Engineer: This site mixes greasy methionine, leucine and valine side chains with charged glutamate and lysine. How does a small helical binder cover the first kind while accommodating the second? The target is a DUF3303 domain-containing protein from Desulfobacterales bacterium SG8_35_2.

Target sequence: MLFLCYWELNENMPSIQHMGVAKMLTEAGLFPPPGVEMIRFDKTPSNWGVTVFKADSVEAATSLIGMWRVAAPGFFKKVKMSPAMPVKESAALGAKLYKSIKEAEAQMKQKEAAPAK

Starting binder: SLRAEANERFATLLRVIQALVVAAGADEGPPTERQKRTVQRKLRGLRRAFRKRGYPEDMVSPETMRSFRRLQRRFRPS

The predicted pose of the binder on its target:
């Protein structure tokens, strides 16, 4: 299952501390957690970033972010994470749903035109 | 102090591992063999990372070490 995660680092935490936490989790082999495949892990110069990943469960996805919060309370200023689908797949699903609605509408019109039996 | 910093680092990594165990549901009954291997690997990684930093394990408080050994025993391979 694909996830998108937007995160902002807490500016009240010095950058050296952010780096120290990252090094600690990585050197201990804890990041990424089991059941997570990292696709993107990008930080901007403005202390925010995005993580794009696949996870086997919501628990695995939650652990990806949660371990930073456990290691350093207040590490993040903001986190927004959600399951997601590629835009192409979303468009295909929308087309399929639209077709189903149109078929249901046609059936209702056919039912309204038919004599009672 | 160096001892306090060393203990805090070890305790922090242990808390992360404990949180991962809870998140995986591995605390909800007897662990599976896969769960045992996964947790043991994480505990070994914690000790390796701690030693790599040059911290002797005697800097870890008895209380923290007891928690580590309890988790180690619970996930001991068959």
């Amino acid at each position: 299952m694909l996830f998108l995660c937007y995160w902002e680092l807490n500016e009240n935490m010095p950058s050296i501390q952010h780096m120290g936490v990252a090094k600690m989790l990585t050197e201990a082999g804890l990041f990424p957690p089991p059941g997570v495949e990292m696709i993107r892990f990008d930080k901007t110069p403005s202390n925010w970033g995005v993580t794009v990943f696949k996870a086997d469960s919501v628990e695995a996805a939650t652990s990806l972010i949660g371990m930073w919060r456990v290691a350093a309370p207040g590490f993040f200023k903001k986190v927004k994470m959600s399951p997601a689908m590629p835009v192409k797949e979303s468009a295909a699903l929308g087309a399929k749903l639209y077709k189903s609605i149109k078929e249901a509408e046609a059936q209702m019109k056919q039912k309204e035109a038919a004599p009672a039996k | 102090s160096l001892r306090a910093e060393a203990n805090e680092r070890f305790a922090t990594l242990l808390r992360v591992i404990q949180a991962l165990v809870v998140a995986a549901g591995a605390d909800e009954g007897p662990p599976t063999e896969r769960q045992k291997r996964t947790v043991q690997r994480k505990l070994r990684g914690l000790r390796r990372a701690f030693r790599k930093r040059g911290y002797p394990e005697d800097m870890v408080s008895p209380e923290t070490m007891r928690s580590f050994r309890r988790l180690q025993r619970r996930f001991r391979p068959s």

Analyst: Every structure and every effect on binding here comes from computation, with nothing measured. The binder's first helix lies across target Met24, Leu25, Ala28, Leu30, Met67, Val70 and Ala71. Its second runs past target Lys23, Glu27, Ala28 and the loop from Gly29 to Pro34. Each step makes replacements in the binder and is compared with the template, the best design so far.

Engineer: What does L13F+R15I do?

Analyst: It ranks far lower, with no reliable bound arrangement. In the template's first helix, Leu13 rests against target Met24 and Ala28, while Arg15 only grazes target Val70. A rigid phenyl ring may not fit where leucine does, but the two replacements cannot be judged separately.

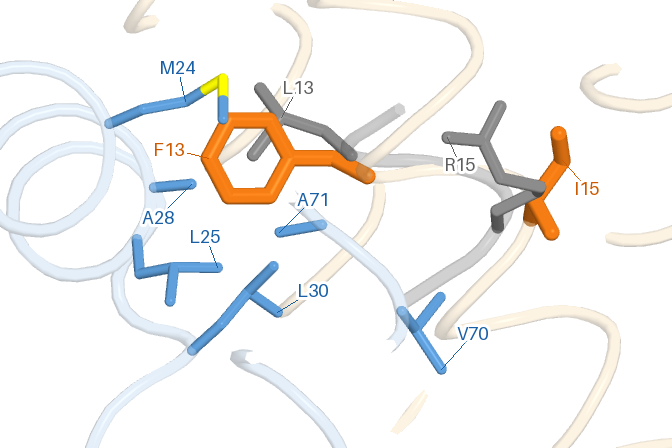
L13F+R15I overlaid on the template's pose near target Met24, Ala28 and Val70, with old side chains gray, new ones orange and target residues blue. Here and below, any dashes link polar atoms that lie close in one sampled model; the text goes by what most predictions agree on, which may be fewer bonds.

Engineer: And L13Y+L20A?

Analyst: That pair is predicted to diminish binding sharply, and again no trustworthy complex emerges. Binder Leu13 gives way to a larger ring, and binder Leu20, which lightly touches target Leu30, Pro33, Ser63 and Met67, is shortened. Crowding at one position or a gap at the other could be responsible.

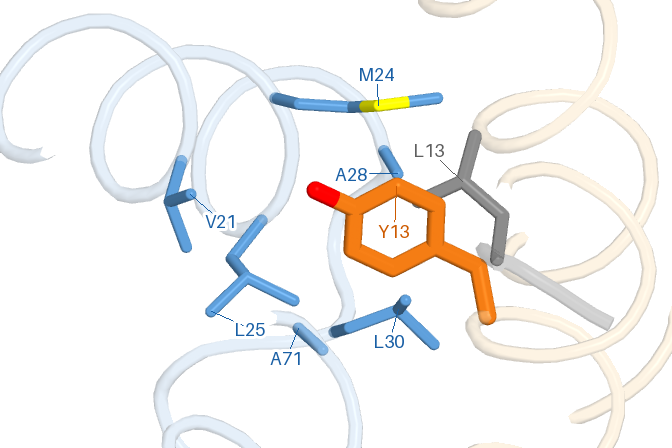
The L13Y replacement beside target Met24, Leu25 and Ala28.

Engineer: What about G45I+A49R, on the second helix?

Analyst: The ranking hardly moves. Binder Ile45 only brushes target Ala28, much as glycine did. Binder Arg49 trades alanine's packing against target Glu27 and Ala28 for a hydrogen bond to the Glu27 backbone. Binder Arg9 also gains a salt bridge to Glu27, and binder Arg53 no longer sits near target Lys23. These apparent gains bring no net advantage, so the template stays.

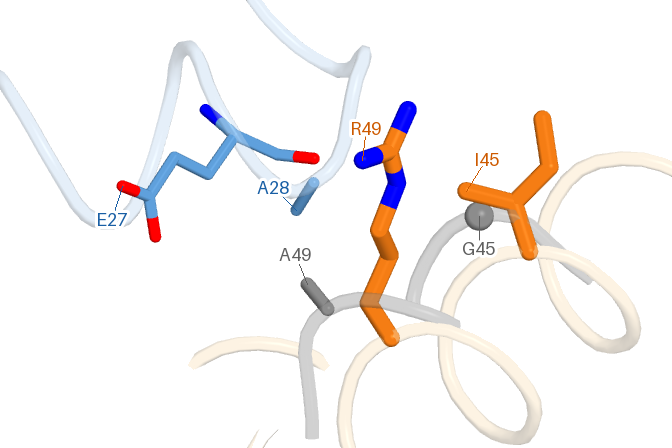
G45I+A49R with target Glu27 and Ala28.

Engineer: How does K42E+L46M fare?

Analyst: It ranks much lower, and its placement becomes uncertain. Binder Lys42 lies against target Leu30 and Pro34 and hydrogen-bonds to the backbone of target Gly29, whereas binder Leu46 just reaches target Ala28. Glutamate cannot donate that bond, and its negative charge may sit poorly beside backbone carbonyls, though the methionine could also contribute.

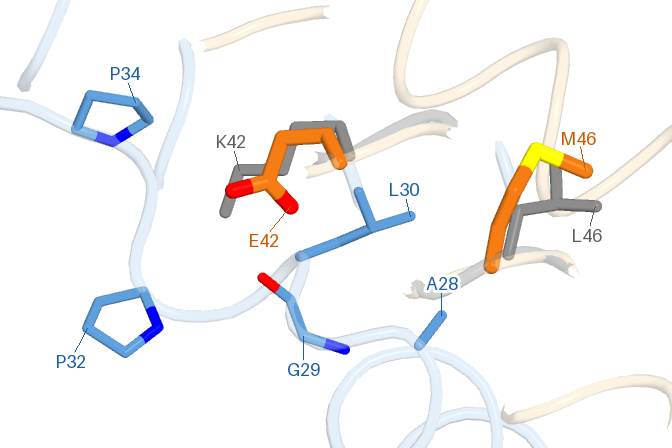
K42E+L46M overlaid on the template's pose, with target Ala28, Gly29, Leu30 and Pro34.

Engineer: What happens with A23M?

Analyst: Predicted binding is essentially unchanged. Binder Ala23, on the first helix, skims target Glu59 and Ser63. Methionine settles against Ser63, and binder Ala19 picks up target Val70. Covering a small polar residue at the rim probably offers little, and the replacement is not kept.

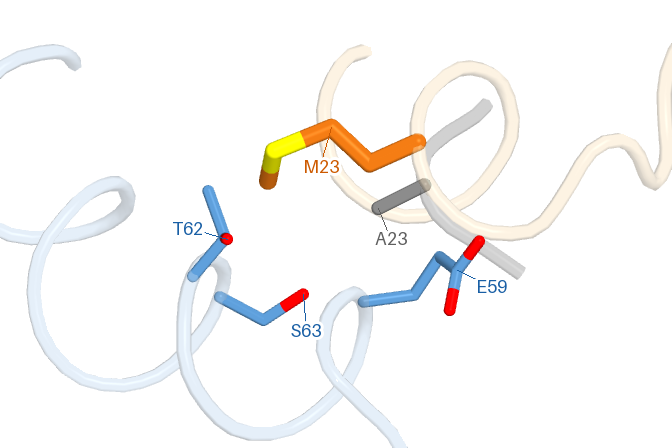
A23M near target Glu59, Thr62 and Ser63.

Engineer: And V16D?

Analyst: The design drops far down the ranking, without a dependable docked structure. Binder Val16 nestles among target Leu25, Leu30, Met67, Val70 and Ala71, in the middle of the greasy patch. Aspartate is similar in size, so the likely cost is stripping water from a charge that finds no partner there.

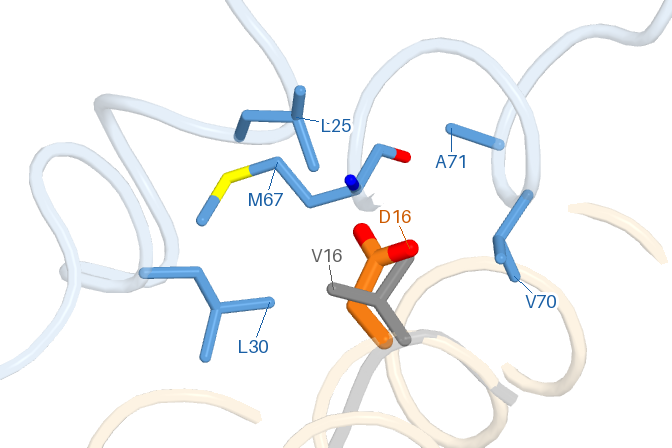
V16D overlaid on the template's pose, among target Leu25, Leu30, Met67, Val70 and Ala71.

Engineer: What does R53K change?

Analyst: It ranks about level with the template. Binder Arg53, on the second helix, sits close to the positive charge of target Lys23. Lysine does too, so any repulsion presumably remains. The starting design is still the template.

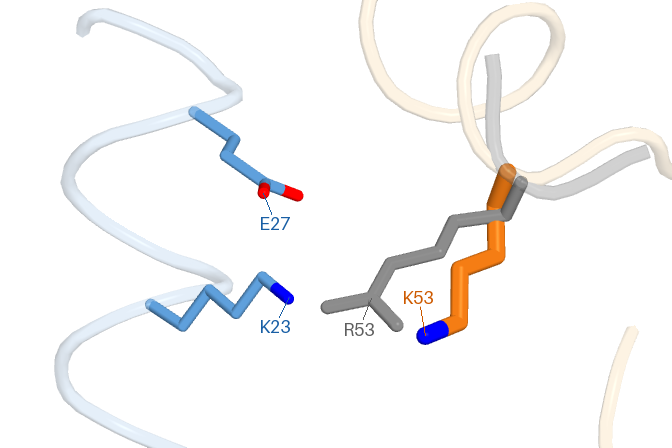
R53K with target Lys23 and Glu27.

Engineer: What is the outcome of R9Y?

Analyst: It is predicted to boost binding greatly, and it becomes the template. Binder Arg9, on the first helix, leans on target Met24. Tyrosine keeps that contact and adds a hydrogen bond to target Glu27, while binder Ala19 closes onto target Val70. A flat ring plausibly covers methionine better than a flexible, charged chain does. In this template, binder Arg53 forms a salt bridge with Glu27.

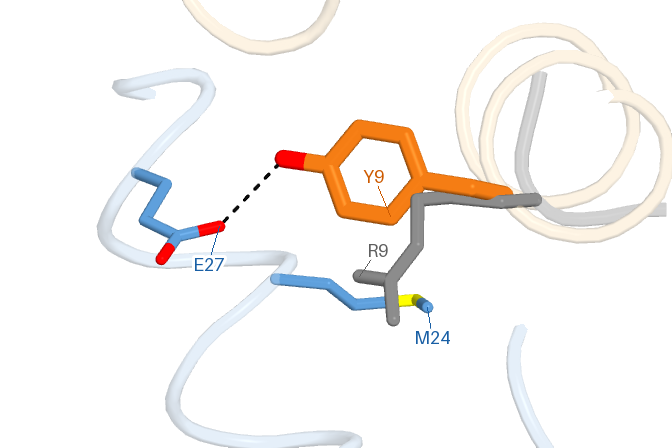
R9Y beside target Met24 and Glu27.

Engineer: With Tyr9 in the binder, what does T38I do?

Analyst: It makes no appreciable difference to the ranking and is not retained. Threonine and isoleucine at this second-helix position both make only glancing contact with target Pro34, so the extra hydrophobic surface probably goes unused.

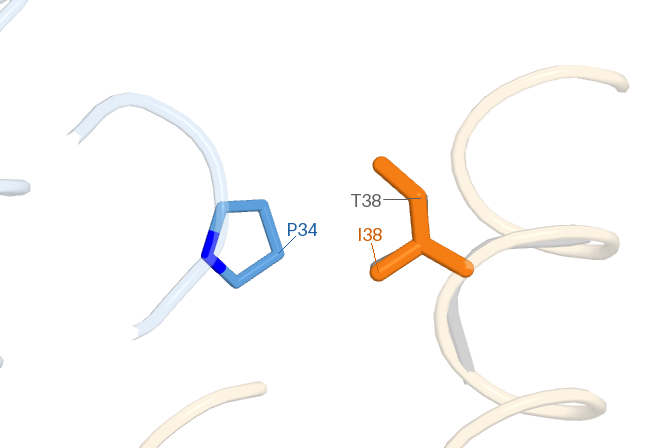
T38I next to target Pro34.

Engineer: How about K42R?

Analyst: The two designs rank about the same. Binder Lys42 lies along target Leu30 and Pro34, and arginine keeps only Leu30. The Pro34 contact from this position seems dispensable, but lysine stays in the template.

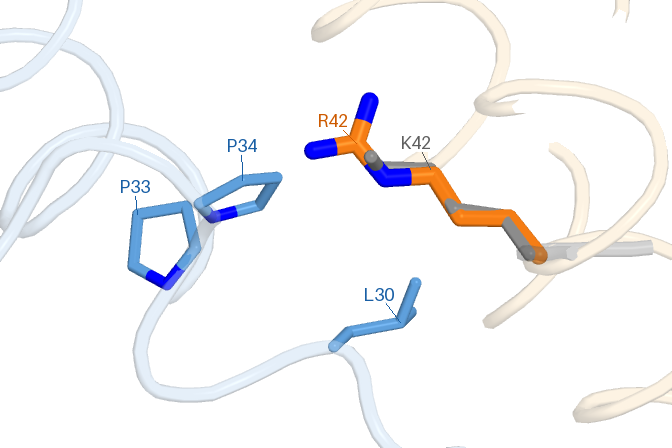
K42R with target Leu30, Pro33 and Pro34.

Engineer: And L13E?

Analyst: Binding is predicted to diminish greatly, and no convincing complex forms. In this template, binder Leu13 fits against target Met24, Leu25 and Ala28, none of which can compensate a carboxylate. Because this replacement comes alone, it shows directly that the position is sensitive. Together with the aromatic variants, it suggests that both leucine's shape and its greasiness matter.

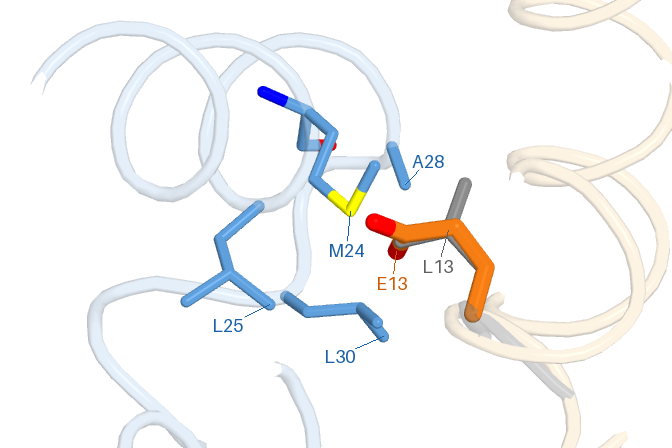
L13E overlaid on the template's pose, with target Met24, Leu25, Ala28 and Leu30.

Engineer: What comes of Y9H+A23H?

Analyst: It ranks far below the template. Binder His9 still meets target Met24 but lacks tyrosine's hydrogen bond to target Glu27. Binder His23, like alanine, stays at the fringe of target Glu59 and Ser63. The smaller, more polar ring at position 9 is the likelier cause, although the pair does not isolate it.

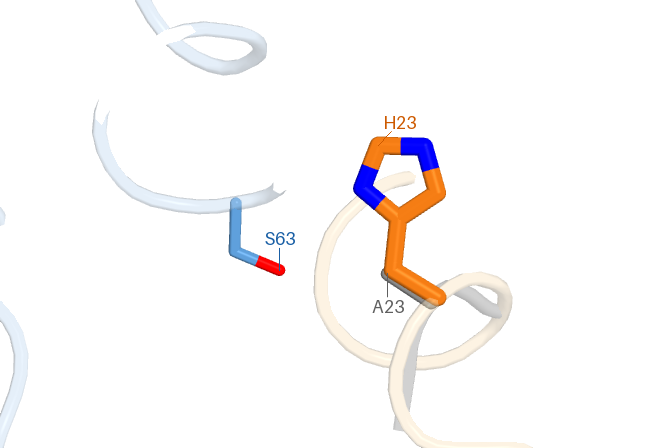
The A23H replacement near target Ser63.

Engineer: What does R53K do in the current template?

Analyst: Once more the ranking holds steady, and the template stands. Binder Arg53's salt bridge to target Glu27 goes, and lysine finds no lasting partner. Binder Lys52 instead lies against Glu27 and pairs with its charge, while binder Tyr9 loses its hydrogen bond. Glu27 seems able to swap partners at little cost.

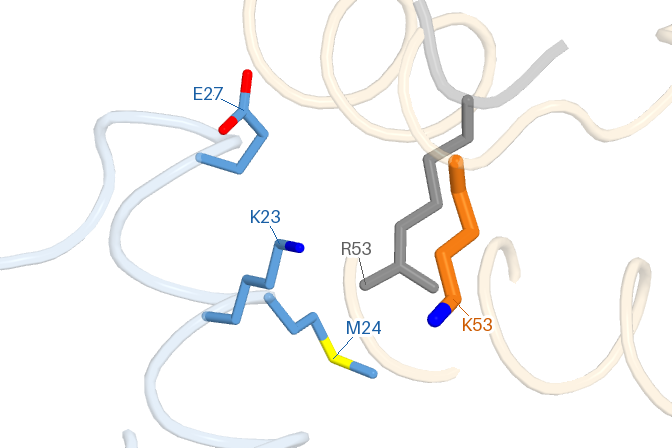
R53K with target Lys23, Met24 and Glu27.

Engineer: How does A49I rank?

Analyst: Lower than the template. Isoleucine contacts target Glu27 and Ala28 just as binder Ala49 does, but Glu27 loses its links to both Tyr9 and Arg53 of the binder. Size alone is an unlikely explanation, since arginine was tolerated here alongside G45I. Branching close to the backbone may be what disturbs the fit.

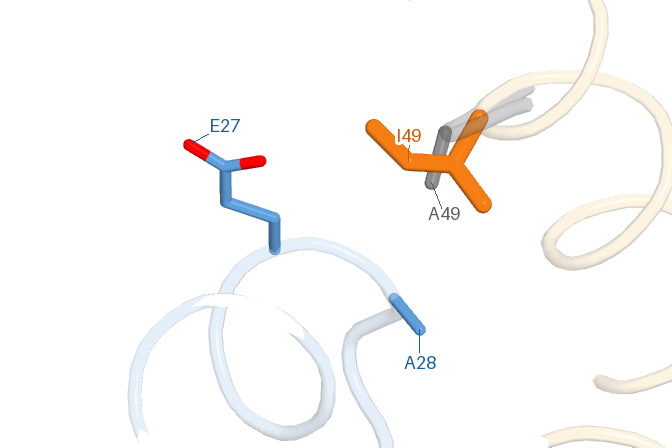
A49I against target Glu27 and Ala28.

Engineer: What about K42Q+R53N?

Analyst: This pair ranks higher and becomes the template, with Tyr9 retained. Binder Gln42 keeps target Leu30 but lets go of Pro34. Binder Asn53 gives up the salt bridge to target Glu27 and only skirts target Lys23. The binder's Tyr9 hydrogen bond and its Ala19 contact with target Val70 also disappear, so the contacts do not explain the gain. Shedding positive charge may help, but neither replacement can take the credit alone.

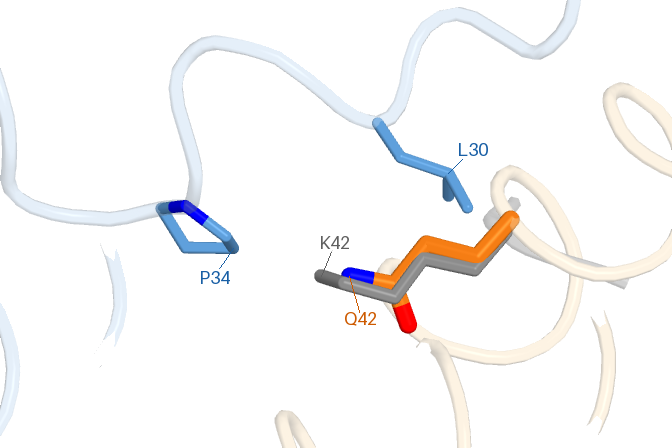
The K42Q replacement near target Leu30 and Pro34.

Engineer: And Q42I+N53L at those same positions?

Analyst: A large loss of binding is predicted. Binder Ile42 still touches target Leu30, and binder Leu53 has no persistent contact. Elsewhere, binder Leu20 comes away from target Met67, and binder Ala49 from target Glu27. Greasy side chains at these edge positions may shift how the helices sit, though either replacement could be responsible.

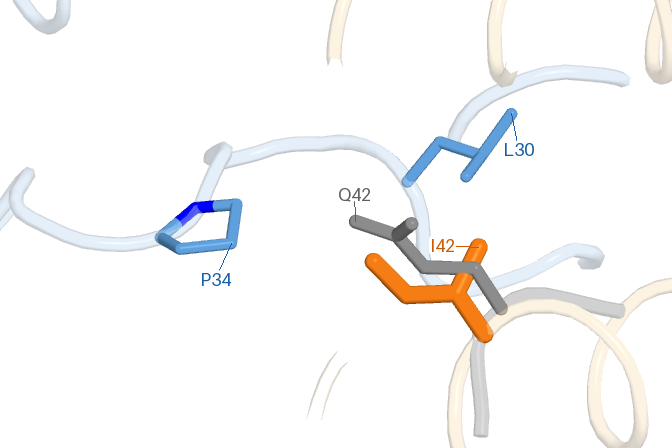
The Q42I replacement near target Leu30 and Pro34.

Engineer: What does K52R+Y55F do?

Analyst: Its rank is practically the same, so nothing is carried forward. Binder Lys52 has only a faint contact with target Glu27, which arginine does not maintain. Position 55, in a binder loop, makes no stable contact as tyrosine or phenylalanine. Both seem too peripheral to matter much here.

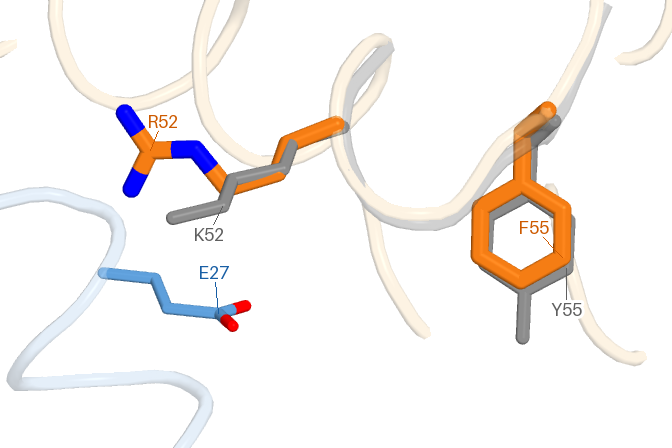
K52R+Y55F with target Glu27.

Engineer: And L46F?

Analyst: It is predicted to diminish binding. Phenylalanine, like binder Leu46, only grazes target Ala28. Binder Arg15 gains a hydrogen bond to the backbone of target Val70, and binder Ala19 regains contact with that residue, so the contacts give no reason for the decline. The ring might disturb packing between the binder's own helices.

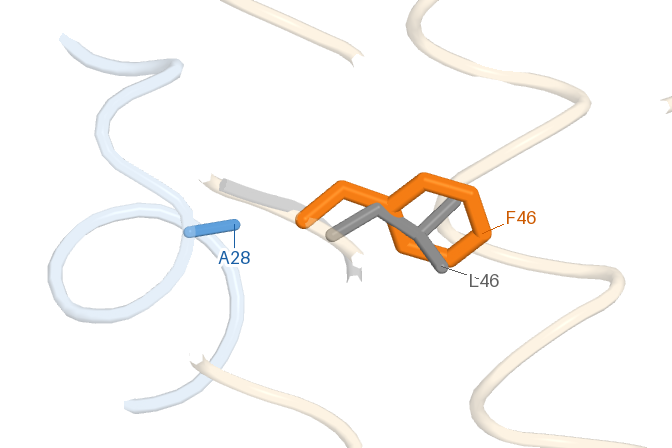
L46F beside target Ala28.

Engineer: Which design comes out best overall?

Analyst: The one carrying R9Y+K42Q+R53N. It ranks far higher than the starting binder, and its interface is predicted with confidence.

Final binder: SLRAEANEYFATLLRVIQALVVAAGADEGPPTERQKRTVQRQLRGLRRAFRKNGYPEDMVSPETMRSFRRLQRRFRPS

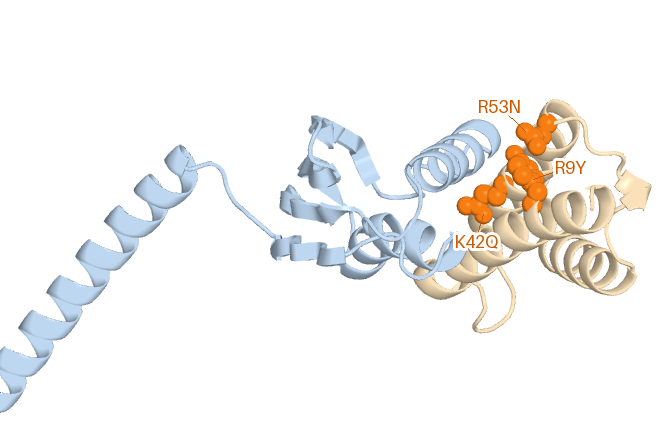
The final complex, with the target pale blue, the binder pale orange and side chains that differ from the start shown as orange spheres.

Engineer: So what does this target want from a binder?

Analyst: The predictions favor a largely nonpolar face on the first helix. Binder Val16 fills the patch around target Leu25, Leu30, Met67, Val70 and Ala71, while binder Leu13 covers target Met24 and Ala28. The binder's Thr12, Ile17 and Leu20 extend that face, though none is varied alone. At position 9, tyrosine is favored over target Met24, apparently more for its ring than for its hydrogen bond, which the best design lacks.

On the second helix, the predictions favor the binder's small Ala49 against target Glu27 and Ala28, leucine at 46, and the neutral polar pair Gln42 and Asn53, with Thr38 resting on target Pro34. A salt bridge to Glu27 appears optional.

They argue against negative charge at binder positions 13 and 16, isoleucine at 49 and phenylalanine at 46. With less certainty, because the replacements come in pairs, they also disfavor aromatic rings at 13, histidine at 9, glutamate at 42, and greasy side chains at 42 and 53 together.